Substitutions in a nanobody designed against a type III secretion system protein

The target is a type III secretion system protein from Enterobacterales, possibly a single domain of it.

Target sequence: MDMDLVVVRNLQLFFRFAELPYTEVKPCMEWRIGQRAVFVEVHQQRILLTTGRLNPQANLEELRTLQQRWRLERFYGIPQRIYLLSTGIMVSCSPHTASGAEFWYQIYKQQYALLKTLEGEWS

Starting nanobody, numbered sequentially along the chain: QVQLVESGGALVQPGGSLRLSCAASGFTVSRYSTRWYRQAPGKEREWVAGMYTIFGKTSYEDSVKGRFTISRDDARNTVYLQMNSLKPEDTAVYYCNVQLGGEYWGQGTQVTVSS

The two are predicted to dock like this:
Amino acid sequence: MDMDLVVVRNLQLFFRFAELPYTEVKPCMEWRIGQRAVFVEVHQQRILLTTGRLNPQANLEELRTLQQRWRLERFYGIPQRIYLLSTGIMVSCSPHTASGAEFWYQIYKQQYALLKTLEGEWS
Amino acid sequence: QVQLVESGGALVQPGGSLRLSCAASGFTVSRYSTRWYRQAPGKEREWVAGMYTIFGKTSYEDSVKGRFTISRDDARNTVYLQMNSLKPEDTAVYYCNVQLGGEYWGQGTQVTVSS
């Protein structure tokens, strides 16, 4: 597996920024921290970043609510896919190729902030 | 107590197939991600495949895509790696792995692909 060393280093920095438990950098990485889940996927040196709010009782009304609330500018121009799984609701995107750890962290914060609006106001 | 026991490793000819099993105890495979790794002689251990249960995804290392399939049997609490079109470079000890706060490994099972 020939992942670019720049991507590896940015992933390691992202883990530190996001306070994610250490893991060996791999093409797919998954974390569960309470009701928050994070999935990072690497394909051809580009990442797919997904943050989830775990709730088996999540429903389509909540999904539609989040789809109406998200704003492109709050994600720095990176479109978000918002979808429902049996485990909860996910917010996912692929940041542009030239991006790095700090940018990924800013997006990650907004992904989870959006998910948390189901519990209160988005701040 | 978390335990992982790999089995199914064997000597096979190139082009053959094997099915590896990872029997789990102390946790349920339906709730936690499991991964397969391999280590060839003189090489570093490498990730082969993962089943990421929370996100409903599977993923494979490029050299095994289309040949290997990870799956699970929740009733038997077992994860499988179906290996088809085996090549000599697939020769390695195969390990399964789970992360539950700490990382847990099985003992490994030897796969040898040789004519």

All structures and effects described here are computed, and none has been measured by experiment.

Trial 1 makes the substitutions G56D and Q99L in the starting design, which serves as the template. Predicted binding is essentially unchanged. In CDR2, Gly56 has no steady contact, and Asp56 only grazes the target's Leu85. In CDR3, Gln99 brushes the target's Thr23, while Leu99 makes no lasting contact. Both positions seem too peripheral for these changes to matter, and the template is kept.

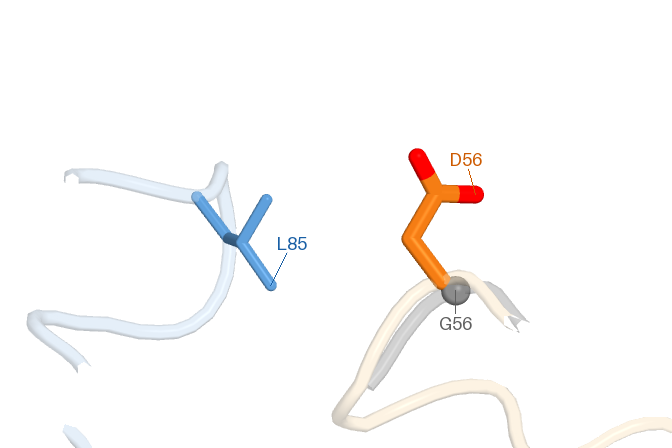
G56D beside the target's Leu85, with the old side chain in gray, the new one in orange and target residues in blue. Only one of the repeated predictions is pictured each time, with dashes for its possible hydrogen bonds; the text counts only contacts that most of the models share.

Trial 2 combines Y52F and F55L, and predicted binding is greatly reduced. In the template, Tyr52 lies against the target's Cys28, Glu30 and Phe39 and hydrogen bonds to the Cys28 backbone. Phe55 covers the target's Glu30, Ala37, Val38, Phe39, Thr50 and Met90. The variant loses a hydroxyl at one position and an aromatic ring at the other, and cannot be placed reliably on the target. Neither change can be blamed individually.

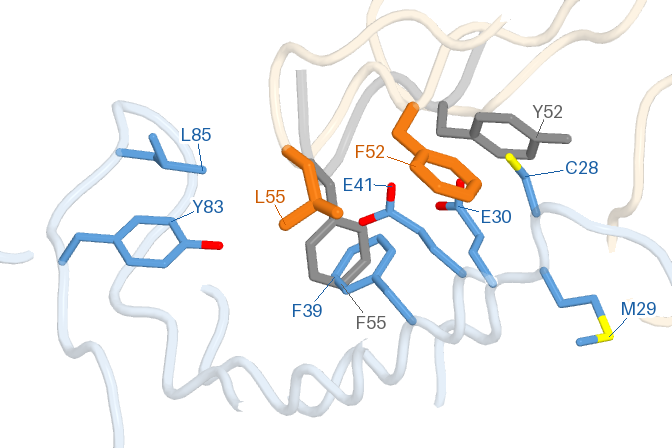
Y52F and F55L near the target's Cys28, Glu30 and Phe39.

In trial 3, S33Y with S59D is predicted to be severely damaging. Ser33 of CDR1 hydrogen bonds to the target's Glu30, and Ser59 of CDR2 rests on its Cys28. No dependable binding mode remains. Tyrosine may be too bulky for the first site, or aspartate poorly suited to lying against a cysteine.

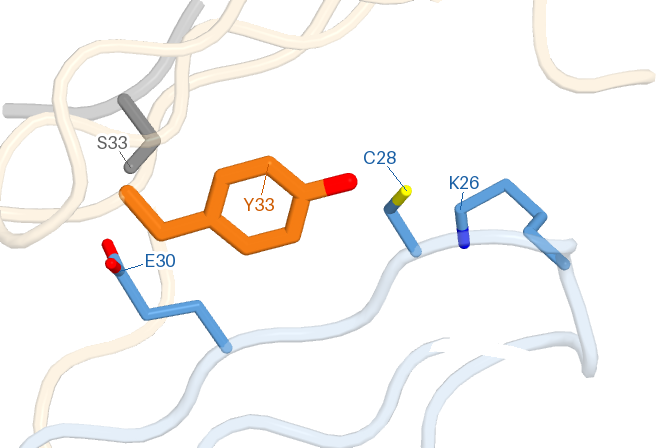
S33Y with the target's Lys26, Cys28 and Glu30.

Trial 4 introduces Y52P, I54P and S59Q, and the variant ranks far lower. The template's Ile54 contacts the target's Glu30, Arg32 and Leu54, and its backbone hydrogen bonds to the target's Thr87. Proline restricts the backbone and has no amide hydrogen to donate, so two prolines could distort CDR2 while also removing the Tyr52 ring. The variant's position is too uncertain to reveal what Gln59 does.

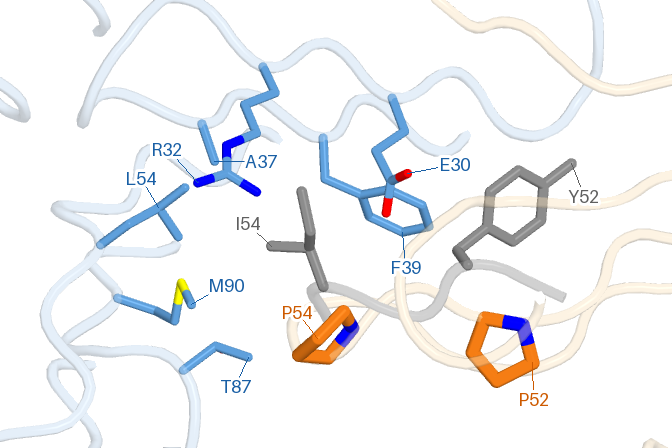
Y52P and I54P, laid onto the template's pose, near the target's Glu30, Phe39 and Thr87.

Trial 5 brings together S33Y, T53D and K57V, which are expected to hurt badly. The template's Lys57 lies along the target's Phe39 and forms a salt bridge with its Glu41, something valine cannot do. Thr53 only skims the target's Glu30, which an aspartate might repel. With tyrosine also replacing Ser33, there are several plausible causes and no trustworthy complex to distinguish them.

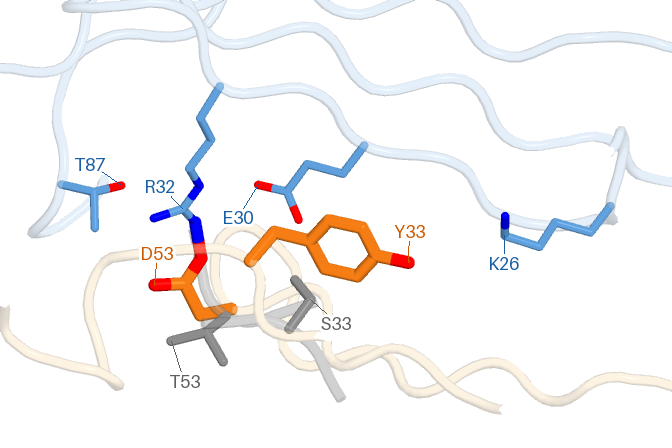
S33Y and T53D near the target's Glu30, Arg32 and Thr87.

Trial 6 pairs T53S with G56K, and predicted binding is improved. Ser53 remains marginal, lightly touching the target's Glu30 and Thr87. Lys56 reaches the target's Leu85, a nonpolar partner suited to the hydrocarbon part of lysine. Elsewhere, the binder's Arg35 gains contact with the target's Lys26 and a hydrogen bond to the Cys28 backbone, and the backbone of the binder's Phe55 bonds to the target's Glu30. The binder's Trp47 and Ser59 lose their packing on the target's Lys26 and Cys28, respectively. The benefit may come from this wider adjustment. Both substitutions enter the template.

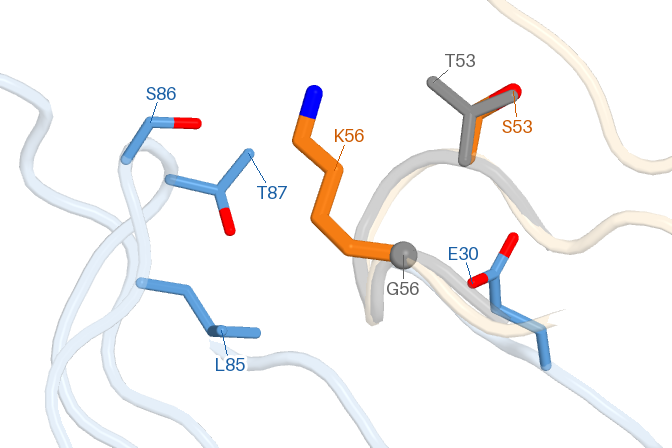
T53S and G56K beside the target's Glu30, Leu85 and Thr87.

Trial 7, K57I with E103Y, is expected to reduce affinity sharply. Each substitution removes a salt bridge: the binder's Lys57 pairs with the target's Glu41, and Glu103 of CDR3 with the target's Lys26. The uncharged replacements leave no convincing pose, suggesting that at least one of these pairings helps to position the nanobody.

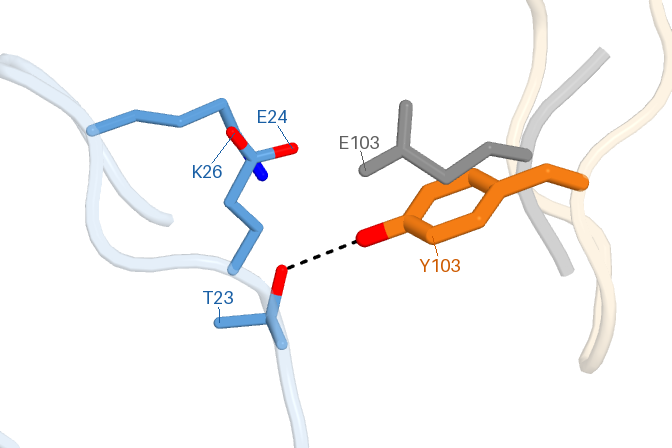
E103Y near the target's Thr23, Glu24 and Lys26.

In trial 8, S33A and K56D are predicted to be tolerated. Ala33 lacks the serine hydroxyl but hydrogen bonds to the target's Glu30 through backbone atoms. Asp56 gives up the contact that Lys56 makes with the target's Leu85. Unless the two changes offset each other, neither the hydroxyl nor the lysine is essential. With no gain, the template stands.

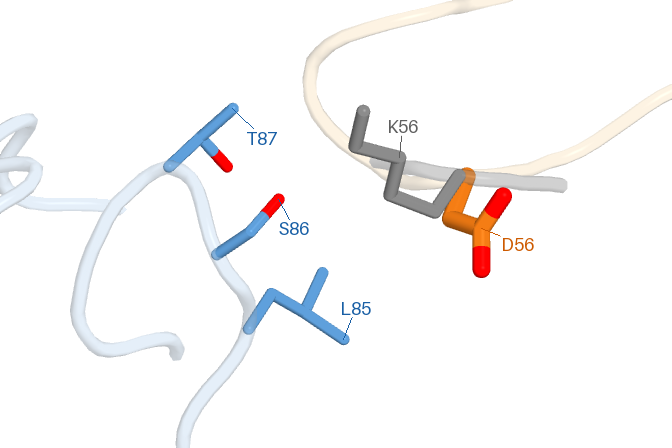
K56D beside the target's Leu85, Ser86 and Thr87.

Trial 9 tests Y52M and I54A, and predicted binding falls steeply. Flexible methionine replaces the flat ring lying on the target's Cys28, Glu30 and Phe39, and alanine removes most of the side chain that meets its Glu30 and Arg32. No reliable complex emerges, plausibly because too much of the CDR2 contact surface is lost.

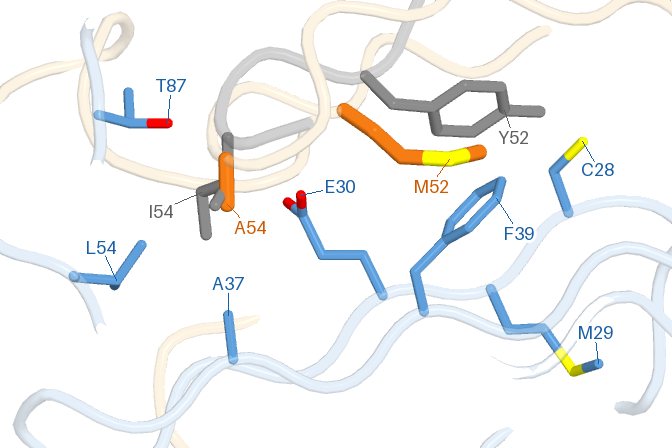
Y52M and I54A near the target's Cys28, Glu30 and Phe39.

Trial 10 substitutes Y52E and I54P, a combination that ranks far below the template. Glutamate puts a negative charge where Tyr52 meets the target's Glu30, and proline may disturb the backbone hydrogen bonds from Ile54 to the target's Glu30 and Thr87. These remain inferences, since the variant has no well-defined pose.

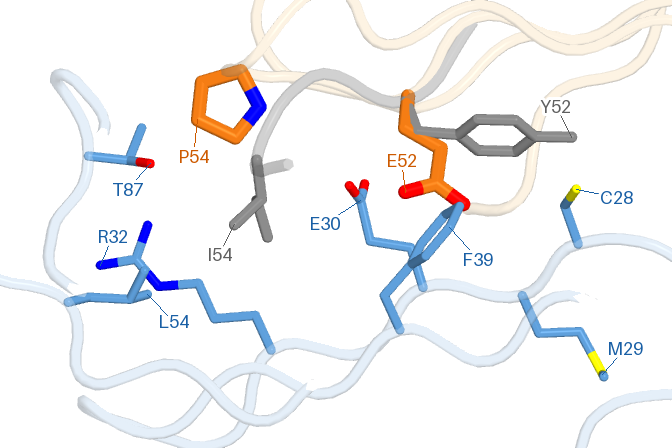
Y52E and I54P, laid onto the template's pose, near the target's Glu30, Arg32 and Thr87.

In trial 11, S53G and F55L are predicted to be highly damaging. Ser53 has little direct contact, but glycine could loosen CDR2 just as leucine reduces the area covered by Phe55. The variant cannot be docked with confidence, and the two effects cannot be separated.

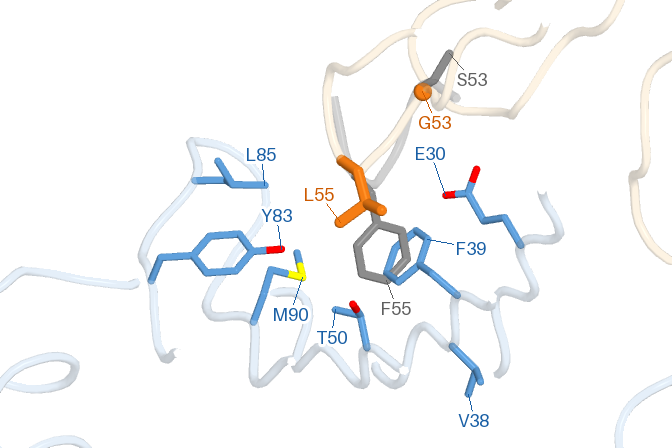
S53G and F55L near the target's Glu30, Phe39 and Met90.

Trial 12 combines R35G with F55L, leaving predicted binding about the same. Leu55 keeps the backbone hydrogen bond to the target's Glu30 and the packing on Phe39 and Met90, but no longer covers Ala37, Val38 or Thr50. Gly35 loses the contacts of Arg35, but also removes a positive charge from beside the target's Lys26. The binder's Trp47 returns to that lysine, its Arg45 forms a salt bridge with the target's Glu24, and its Tyr52 regains the bond to the target's Cys28 backbone, while Lys56 of the binder leaves the target's Leu85. These shifts may compensate for the smaller side chain, so leucine at position 55 appears to depend on its context. The template is retained.

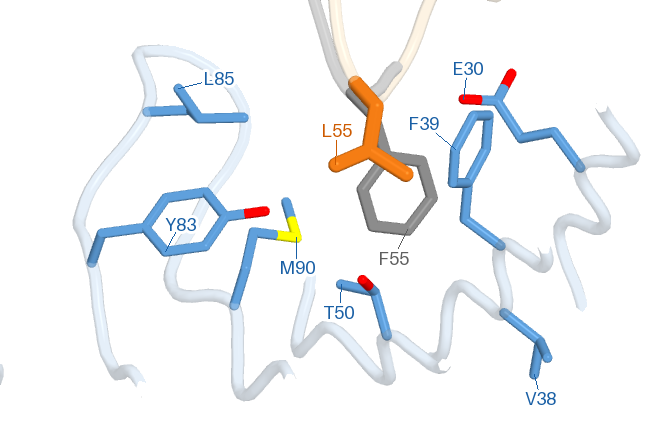
F55L among the target's Val38, Phe39, Thr50 and Met90.

Trial 13 enlarges two CDR2 residues with I54Y and F55W, and is expected to reduce affinity greatly. Tyr54 hydrogen bonds to the target's Arg32, and Trp55 bonds to its Glu30 while covering much the same patch as phenylalanine. The binder's Lys57 and Ser59 also gain packing. However, its Arg35 loses hold of the target's Lys26 and Cys28, and its Gln99 loses a hydrogen bond to the target's Thr23. The larger rings may strain the fit, but the contacts do not explain so large a decline.

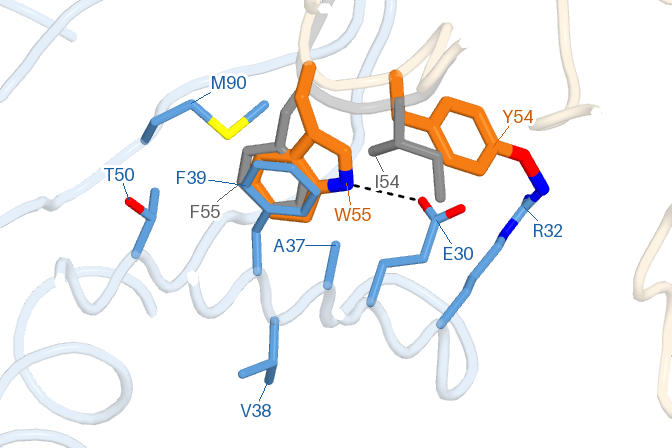
I54Y and F55W with the target's Glu30, Arg32, Phe39 and Met90.

Trial 14 makes R31S, K56G and K57L, and the design ranks much lower, with no credible placement on the target. Arg31 has no steady contact in the template, and glycine at position 56 is compatible with the starting complex. Suspicion therefore falls on Leu57, which cannot form the salt bridge to the target's Glu41, although the substitution is not tested alone.

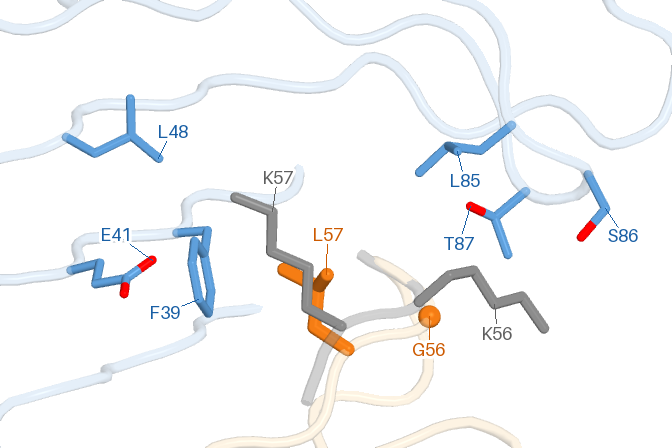
K56G and K57L near the target's Phe39, Glu41 and Leu85.

In trial 15, K57R and S59G are predicted to be advantageous. Arg57 preserves both the packing on the target's Phe39 and the salt bridge to Glu41, despite lying near the target's positively charged Arg81. Gly59, like serine, only grazes the target's Cys28. The framework residue Trp47 now packs against the target's Lys26 and Cys28, perhaps using room freed by glycine. The binder's Arg35 loses its contacts with those residues, and its Gln99 loses the bond to the target's Thr23. This variant becomes the template.

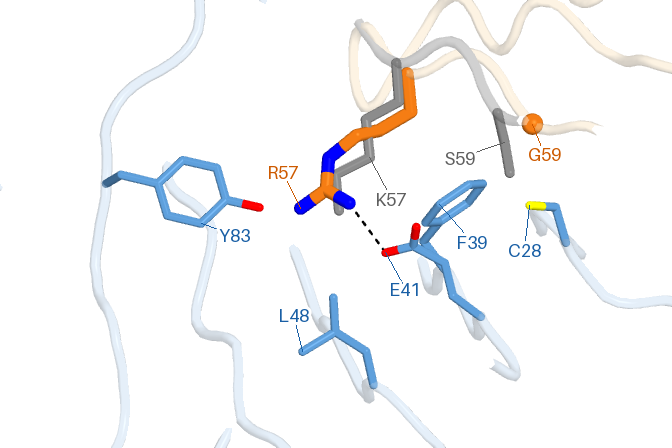
K57R and S59G with the target's Cys28, Phe39 and Glu41.

Trial 16 joins S53K to I54Y, and predicted binding is reduced. Lys53 has no more contact than serine. Tyr54 retains the backbone hydrogen bonds and adds a bond to the target's Arg32, but loses the packing of Ile54 on the target's Ala37. Both variants containing Tyr54 rank lower, hinting that a compact, branched side chain fits better.

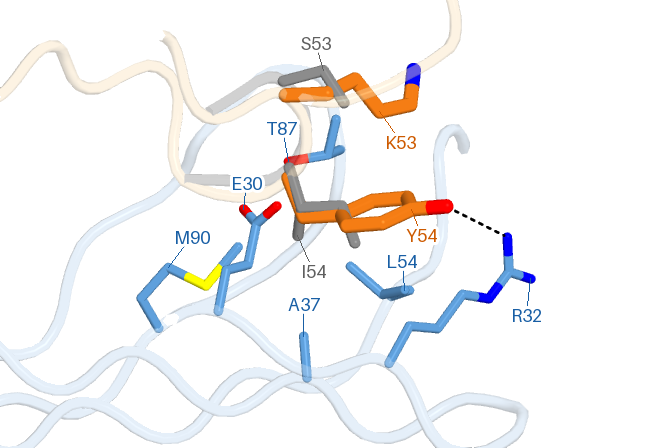
S53K and I54Y near the target's Glu30, Arg32 and Ala37.

Trial 17 introduces S33L and G59P, which are expected to hurt. Leu33 exchanges the hydrogen bond to the target's Glu30 for packing on Cys28, Met29 and Glu30, and Pro59 presses against the target's Cys28 and Glu41. The nanobody shifts: its Arg35 gains contacts, but its Trp47 leaves the target's Lys26, and its Phe55 no longer packs on the target's Glu30 and Ala37. The added bulk appears to displace more useful interactions.

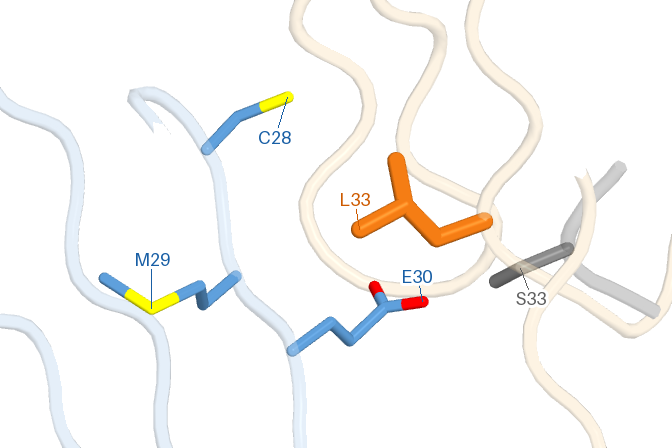
S33L against the target's Cys28, Met29 and Glu30.

Trial 18 combines Y32H, Q99G and L100I, and is expected to enhance affinity. Positions 32 and 99 have no steady contact before or after. Ile100 of CDR3, unlike leucine, packs against the target's Trp31, whose ring suits a nonpolar partner. This is the most visible explanation, although the other substitutions could contribute by altering loop shape. All three are carried forward.

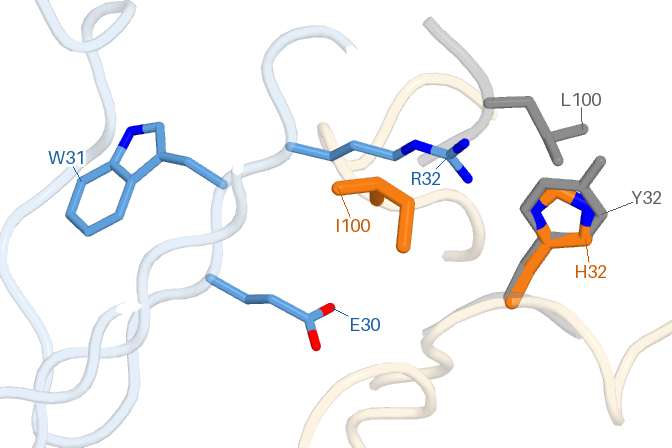
Y32H and L100I, with the old binder laid onto the new pose, near the target's Glu30, Trp31 and Arg32.

The best design overall carries Y32H, T53S, G56K, K57R, S59G, Q99G and L100I. It ranks far above the starting nanobody, and its interface is predicted with confidence.

Final sequence: QVQLVESGGALVQPGGSLRLSCAASGFTVSRHSTRWYRQAPGKEREWVAGMYSIFKRTGYEDSVKGRFTISRDDARNTVYLQMNSLKPEDTAVYYCNVGIGGEYWGQGTQVTVSS

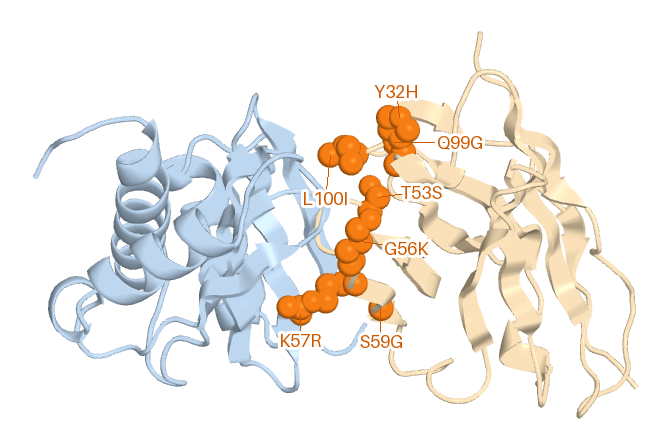
The final complex, with the target in pale blue, the binder in pale orange and side chains that differ from the start as orange spheres.

The predictions favor a binder whose CDR2 covers the target's strands around Cys28, Glu30 and Phe39. On the binder, they favor tyrosine at 52, a compact isoleucine at 54 with its backbone hydrogen bonds intact, and phenylalanine at 55, where leucine is tolerated only alongside R35G. Position 57 is best served by a long, positive side chain that lies on the target's Phe39 and reaches Glu41. Small residues suit positions 33, 53 and 59, while 56 is permissive. The binder's Trp47 extends the interface over the target's Lys26, Pro27 and Cys28, and its Ile100 adds a nonpolar contact with the target's Trp31.

The combinations predicted to hurt are those that replace Tyr52 or Ile54, put proline into CDR2, add bulk at 33 or 55, or remove the charge at 57. Because every trial changes more than one residue, these preferences are inferred from patterns across the variants.